The site on this ALFIN-LIKE PHD finger protein asked a nanobody to satisfy two kinds of chemistry at once: a strand with hydrogen-bonding backbone and acidic neighbors, and a nonpolar patch of aromatic rings and prolines. All structures and outcomes here were computed, and none came from a laboratory experiment.

Target: MDGGAPYNPRTVEEVFRDFKGRRAGLIKALTTDVEEFYQQCDPEKENLCLYGFPSEQWEVNLPAEEVPPELPEPALGINFARDGMQEKDWLSLVAVHSDVWLLSVAFYFGARFGFDKTDSEGLGMIFNSLSLI

Starting nanobody: QVQLAESGGGLVQPGGSLRLSCSASGGSFNRYIMGWYRQAPGKQRELVASIGSSRSGKTNYADSVKGRFTISRDNVEKRVYLEMNNLKPEDTAVYYCNAYVIVPDYWGQGTQVTVSS

Numbering runs sequentially along each chain, not by an antibody scheme. Mutations are always the binder's, and each round was compared with the working design, the best so far.

In round 1, our calculations indicated that S53H/D105L/Y106D disfavored complex formation. The binder's Ser53 had hydrogen-bonded to target Glu59, Asp105 had paired with target Arg22, and Tyr106 had rested on target Pro6. The variant could not be placed reliably, so its contacts were unknown.

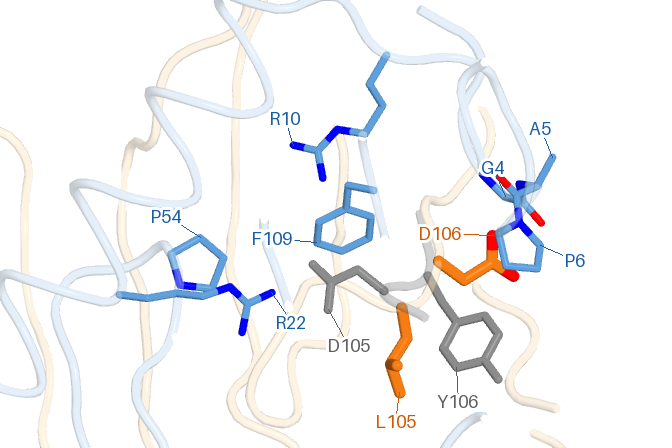
D105L and Y106D near target Pro6 and Arg22, with the variant laid onto the earlier pose (old side chains gray, new ones orange, target blue). Here and below, any dashes link polar atoms that lie close in one sampled model; the text goes by what most predictions agree on, which may be fewer bonds.

In the presence of S53Y, in round 2, predicted binding appeared diminished. Again no dependable pose emerged. Both rings tried at this CDR2 position may have been too bulky to keep serine's hydrogen bonds to target Glu59.

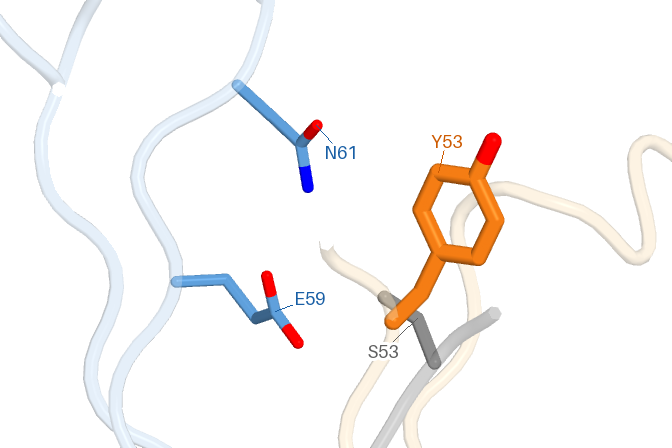
S53Y with target Glu59 and Asn61.

As a result of I51V, in round 3, predicted affinity held. Either side chain only grazed target Gln57, so losing a methyl group probably mattered little. Ile51 stayed.

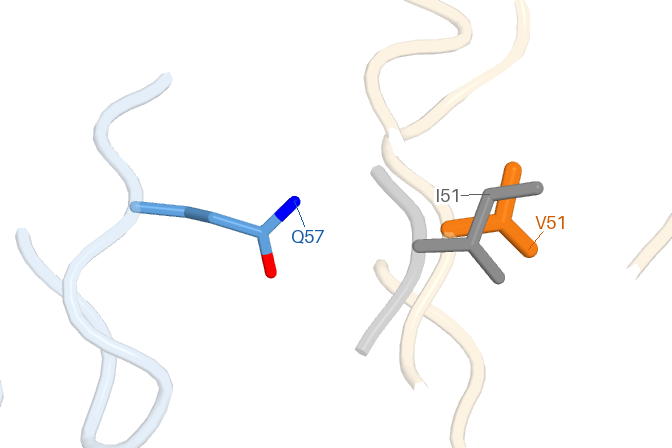
I51V with target Gln57.

After D105S, in round 4, the binder showed a predicted gain in affinity. In CDR3, Asp105 had formed a salt bridge with target Arg22 but sat near the like-charged target Asp18. Serine instead hydrogen-bonded to the backbone of target Tyr7, which, with the repulsion gone, apparently outweighed the lost bridge. D105S entered the working design.

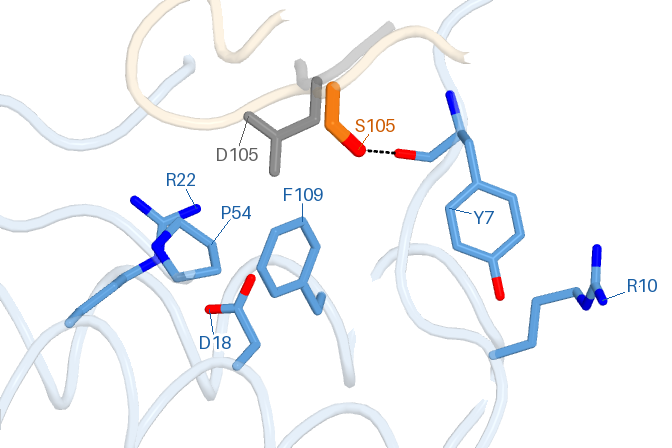
D105S with target Tyr7, Asp18 and Arg22.

In round 5, the K58R variant showed essentially unchanged predicted binding. Arginine kept lysine's salt bridges to target Asp33 and Glu36 and its backbone bond to target Gln57. Added contact with target Trp58 brought no clear benefit, and the CDR2 lysine stayed.

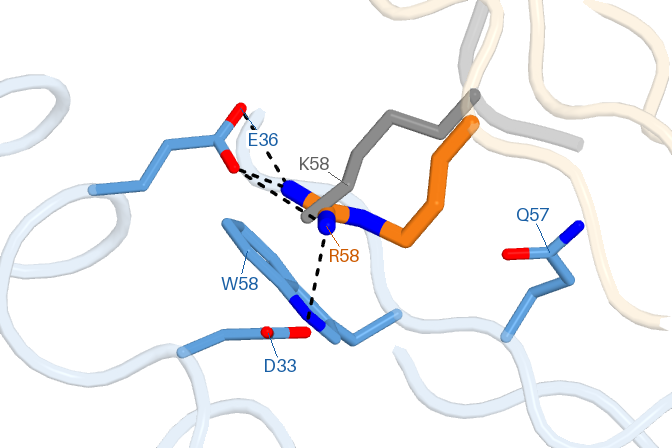
K58R with target Asp33, Glu36, Gln57 and Trp58.

After Y100E, in round 6, the binder likely bound tighter in the model. Like tyrosine, this CDR3 glutamate lay against target Phe53, Pro54 and Ser55, but it also hydrogen-bonded to the serine's side chain and backbone. Adding polar bonds while keeping the packing plausibly explained the gain, and Y100E was kept.

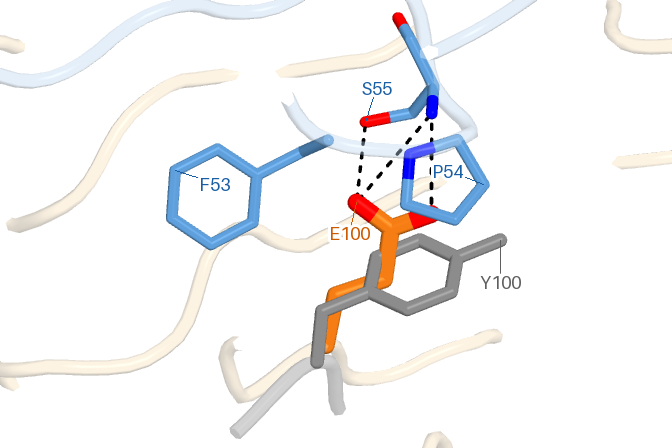
Y100E with target Phe53, Pro54 and Ser55.

In round 7, our calculations indicated that S50E/E100S/V103R strongly disfavored complex formation. No trustworthy pose was obtained. The binder's Ser50 had hydrogen-bonded to target Ser55 and Gln57, Glu100 to the same serine, and Val103 had nestled against target Pro68, Leu71 and Phe109. A charge could be costly in that greasy patch, but no mutation could be singled out.

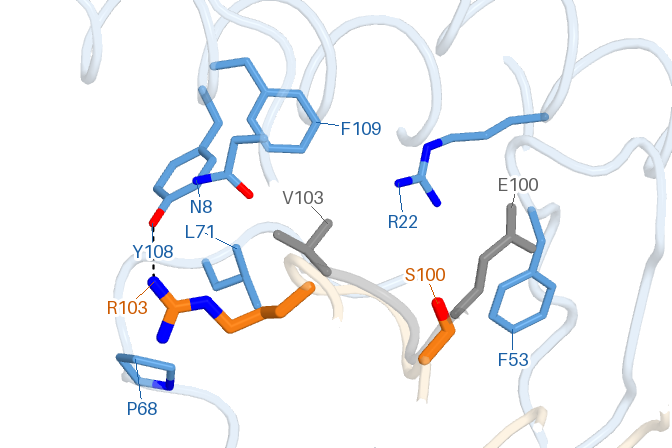
V103R and E100S with target Phe53, Pro68, Leu71 and Phe109.

In the presence of V103L, in round 8, predicted binding appeared unaffected. Leucine kept valine's partners and reached target Tyr108, while the binder's Ile102 lost target Trp101 and its Arg55 lost a bond to target Val60. These changes may have cancelled, and Val103 stayed.

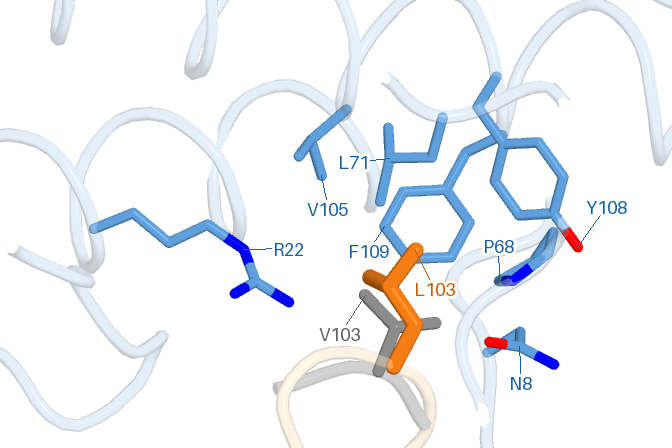
V103L with target Pro68, Leu71, Tyr108 and Phe109.

As a result of G52I/V103W/P104Q, in round 9, predicted affinity decreased sharply. Ile52 pressed on target Gln57, which glycine had hardly reached, and Gln104 kept proline's contact with target Pro6. Trp103 met target Val67 but lost target Phe109, and the binder's Ile102 lost that valine. Crowding was a plausible cause, though its source was unresolved.

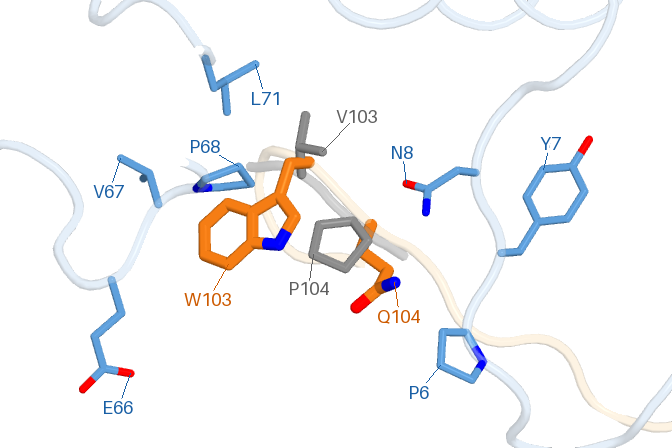
V103W and P104Q with target Pro6, Val67, Pro68 and Leu71.

After I33R/K58R/V103L, in round 10, the binder showed a large predicted loss in affinity. In CDR1, Arg33 kept isoleucine's contacts with target Phe53 and Gln57 and added a salt bridge to target Glu59. However, the binder's Arg58 and Ser50 no longer bonded to that glutamine, while Leu103 extended its nonpolar contacts. K58R and V103L had each been neutral alone, casting suspicion on I33R without isolating it.

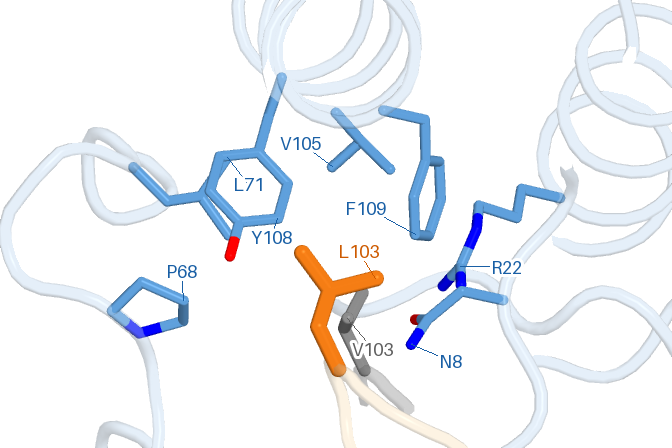
V103L with target Pro68, Leu71, Val105, Tyr108 and Phe109.

In round 11, the R55Y variant showed reduced predicted binding. In CDR2, arginine's hydrogen bond to the backbone of target Val60 gave way to tyrosine packing against target Leu48, Val60 and Asn61. The extra surface apparently did not repay the lost bond or charge.

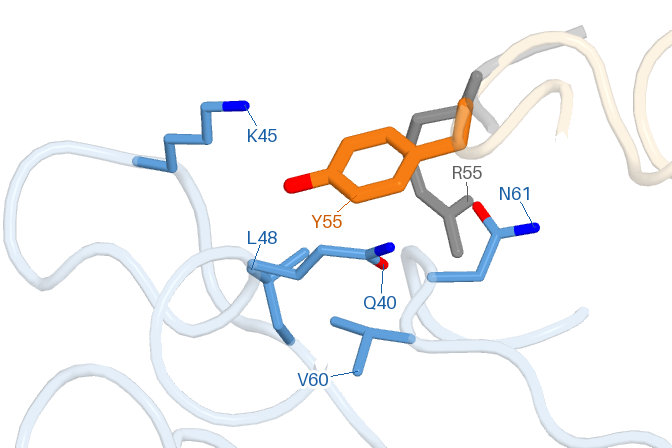
R55Y with target Leu48, Val60 and Asn61, with the old binder laid onto the new pose.

After R31L/E100F/P104L, in round 12, the binder likely bound far more loosely in the model. Leu31 met target Asn61, whereas arginine had skimmed target Glu66. Phe100 lacked glutamate's bonds to target Ser55, Leu104 exchanged target Pro6 for Pro68, and the binder's Ser105 lost its backbone pairing with target Tyr7. Together, the mutations seemed to dislodge CDR3.

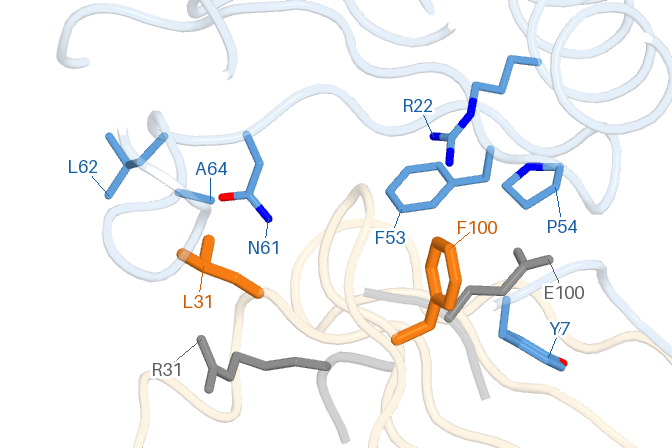
E100F and R31L with target Phe53, Pro54 and Asn61.

In round 13, our calculations indicated that I33M disfavored complex formation. Methionine kept isoleucine's contacts with target Phe53 and Gln57 and reached target Glu59, but the binder's Ser50 lost its hydrogen bond to that glutamine. The same bond had vanished in the Arg33 variant, suggesting that long side chains here disturbed it.

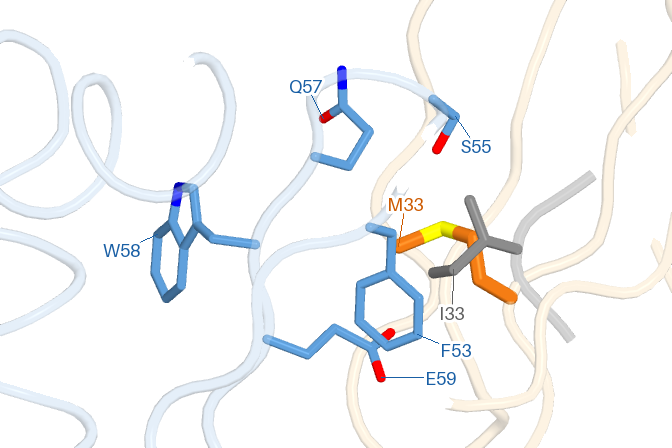
I33M with target Phe53, Gln57 and Glu59.

In the presence of K58W, in round 14, predicted binding appeared greatly diminished. Tryptophan touched target Gln57 and hydrogen-bonded to target Glu59, but gave up lysine's salt bridge to target Glu36 and backbone bond to the glutamine. The binder's Ile102 also lost target Phe53 and Val67. Since arginine had been tolerated, the position seemed to need a flexible cation.

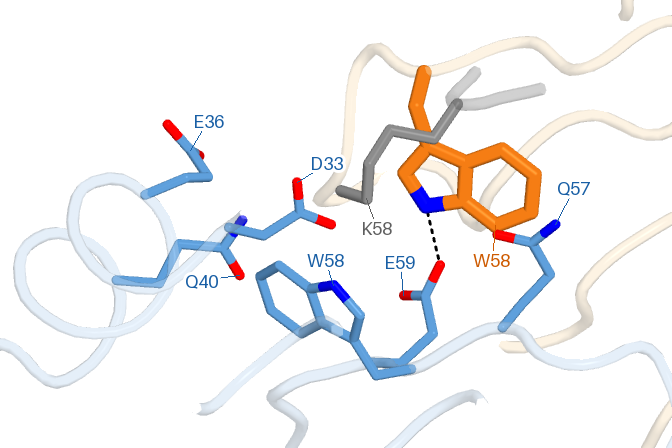
K58W with target Glu36, Gln57 and Glu59.

As a result of R31S, in round 15, predicted affinity held. The CDR1 arginine had bridged to target Glu65 at the start but by now only brushed target Glu66, and serine made no lasting contact. There was probably little to lose, and Arg31 stayed.

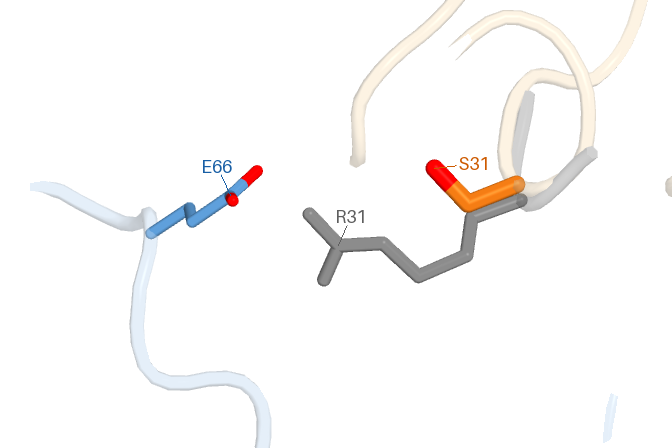
R31S with target Glu66.

After I33V, in round 16, the binder showed a predicted gain in affinity and became the working design. Valine touched target Phe53 and Gln57 just as isoleucine had, so the contacts did not explain the gain. A preference for compact side chains would fit the methionine and arginine results.

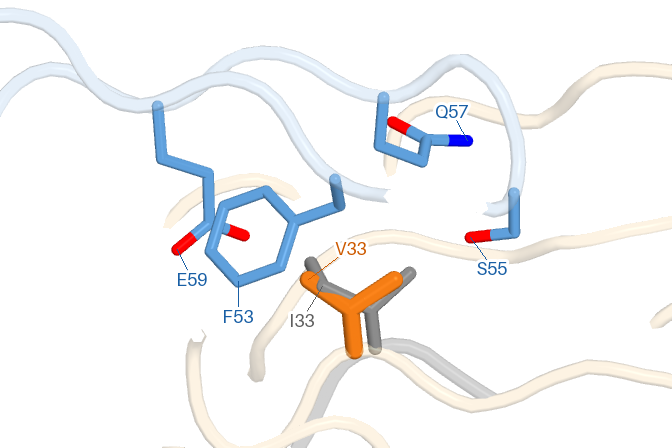
I33V with target Phe53 and Gln57.

In round 17, the K58R/V101K/P104G variant showed improved predicted binding. Arg58 bridged to target Asp33 as well as Glu36 and bonded to the backbone of target Trp58. Lys101 paired with target Glu66, which valine had scarcely reached, and Gly104 traded contact with target Pro6 for a backbone bond to target Asn8. All three were kept, though none could be credited alone.

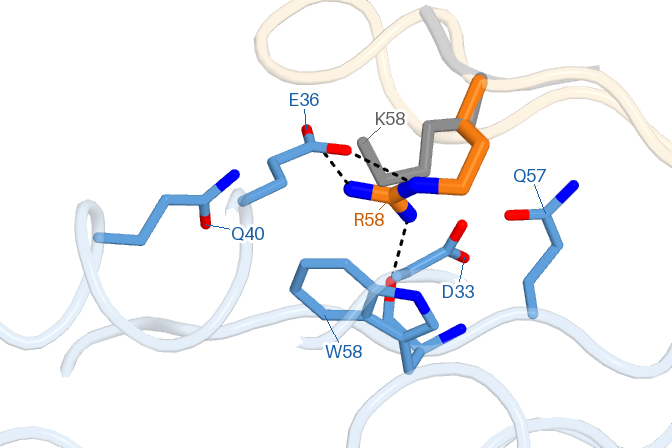
K58R with target Asp33, Glu36, Gln57 and Trp58.

After S56E/K101M/Y106R, in round 18, the binder likely bound more loosely in the model. Glu56 lost serine's hydrogen bond to target Glu59, and Met101 lost lysine's salt bridge to target Glu66. Arg106 kept tyrosine's contact with target Pro6 and bonded to the backbone of target Gly4, apparently too little to compensate.

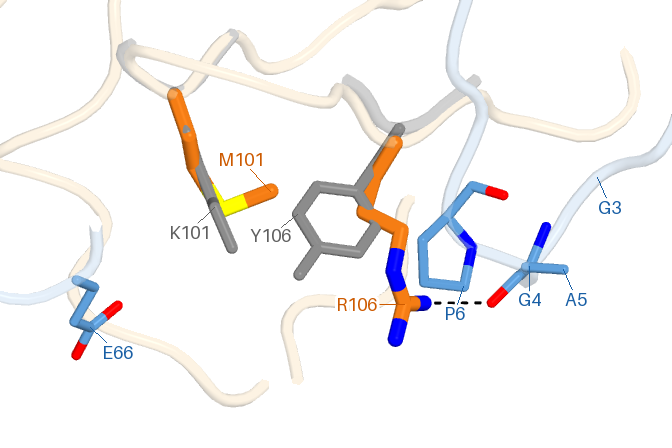
Y106R and K101M with target Gly4, Pro6 and Glu66.

The best design was therefore that of round 17, carrying I33V/K58R/Y100E/V101K/P104G/D105S. It was predicted to bind far better than the starting nanobody, with a confidently modelled interface.

Final nanobody: QVQLAESGGGLVQPGGSLRLSCSASGGSFNRYVMGWYRQAPGKQRELVASIGSSRSGRTNYADSVKGRFTISRDNVEKRVYLEMNNLKPEDTAVYYCNAEKIVGSYWGQGTQVTVSS

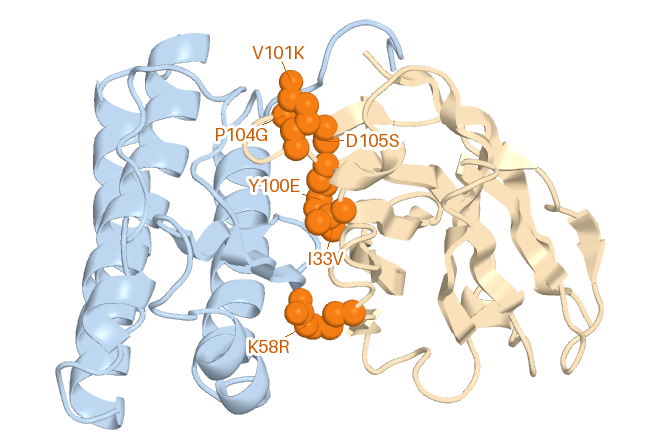
The final complex, with the target pale blue, the binder pale orange and side chains that differ from the start as orange spheres.

Along the target's strand, the predictions favored a compact valine at binder position 33, hydrogen-bonding serines at 50 and 53 facing target Gln57 and Glu59, and arginine at 55. Binder position 58 called for lysine or arginine beside target Asp33 and Glu36.

In CDR3, they favored glutamate at 100 to bond with target Ser55 and serine at 105 against the backbone of target Tyr7. The binder's Ile102, never varied, and valine or leucine at 103 covered the nonpolar patch, including target Tyr51, Pro68 and Phe109. Lys101 and Gly104 were supported only as part of a combination.

The predictions disfavored aromatic rings at binder positions 53, 55 and 58, long side chains at 33 and aspartate at 105, with weaker evidence against charge or great bulk at 103. Extra packing generally failed to pay where it displaced hydrogen bonds or salt bridges.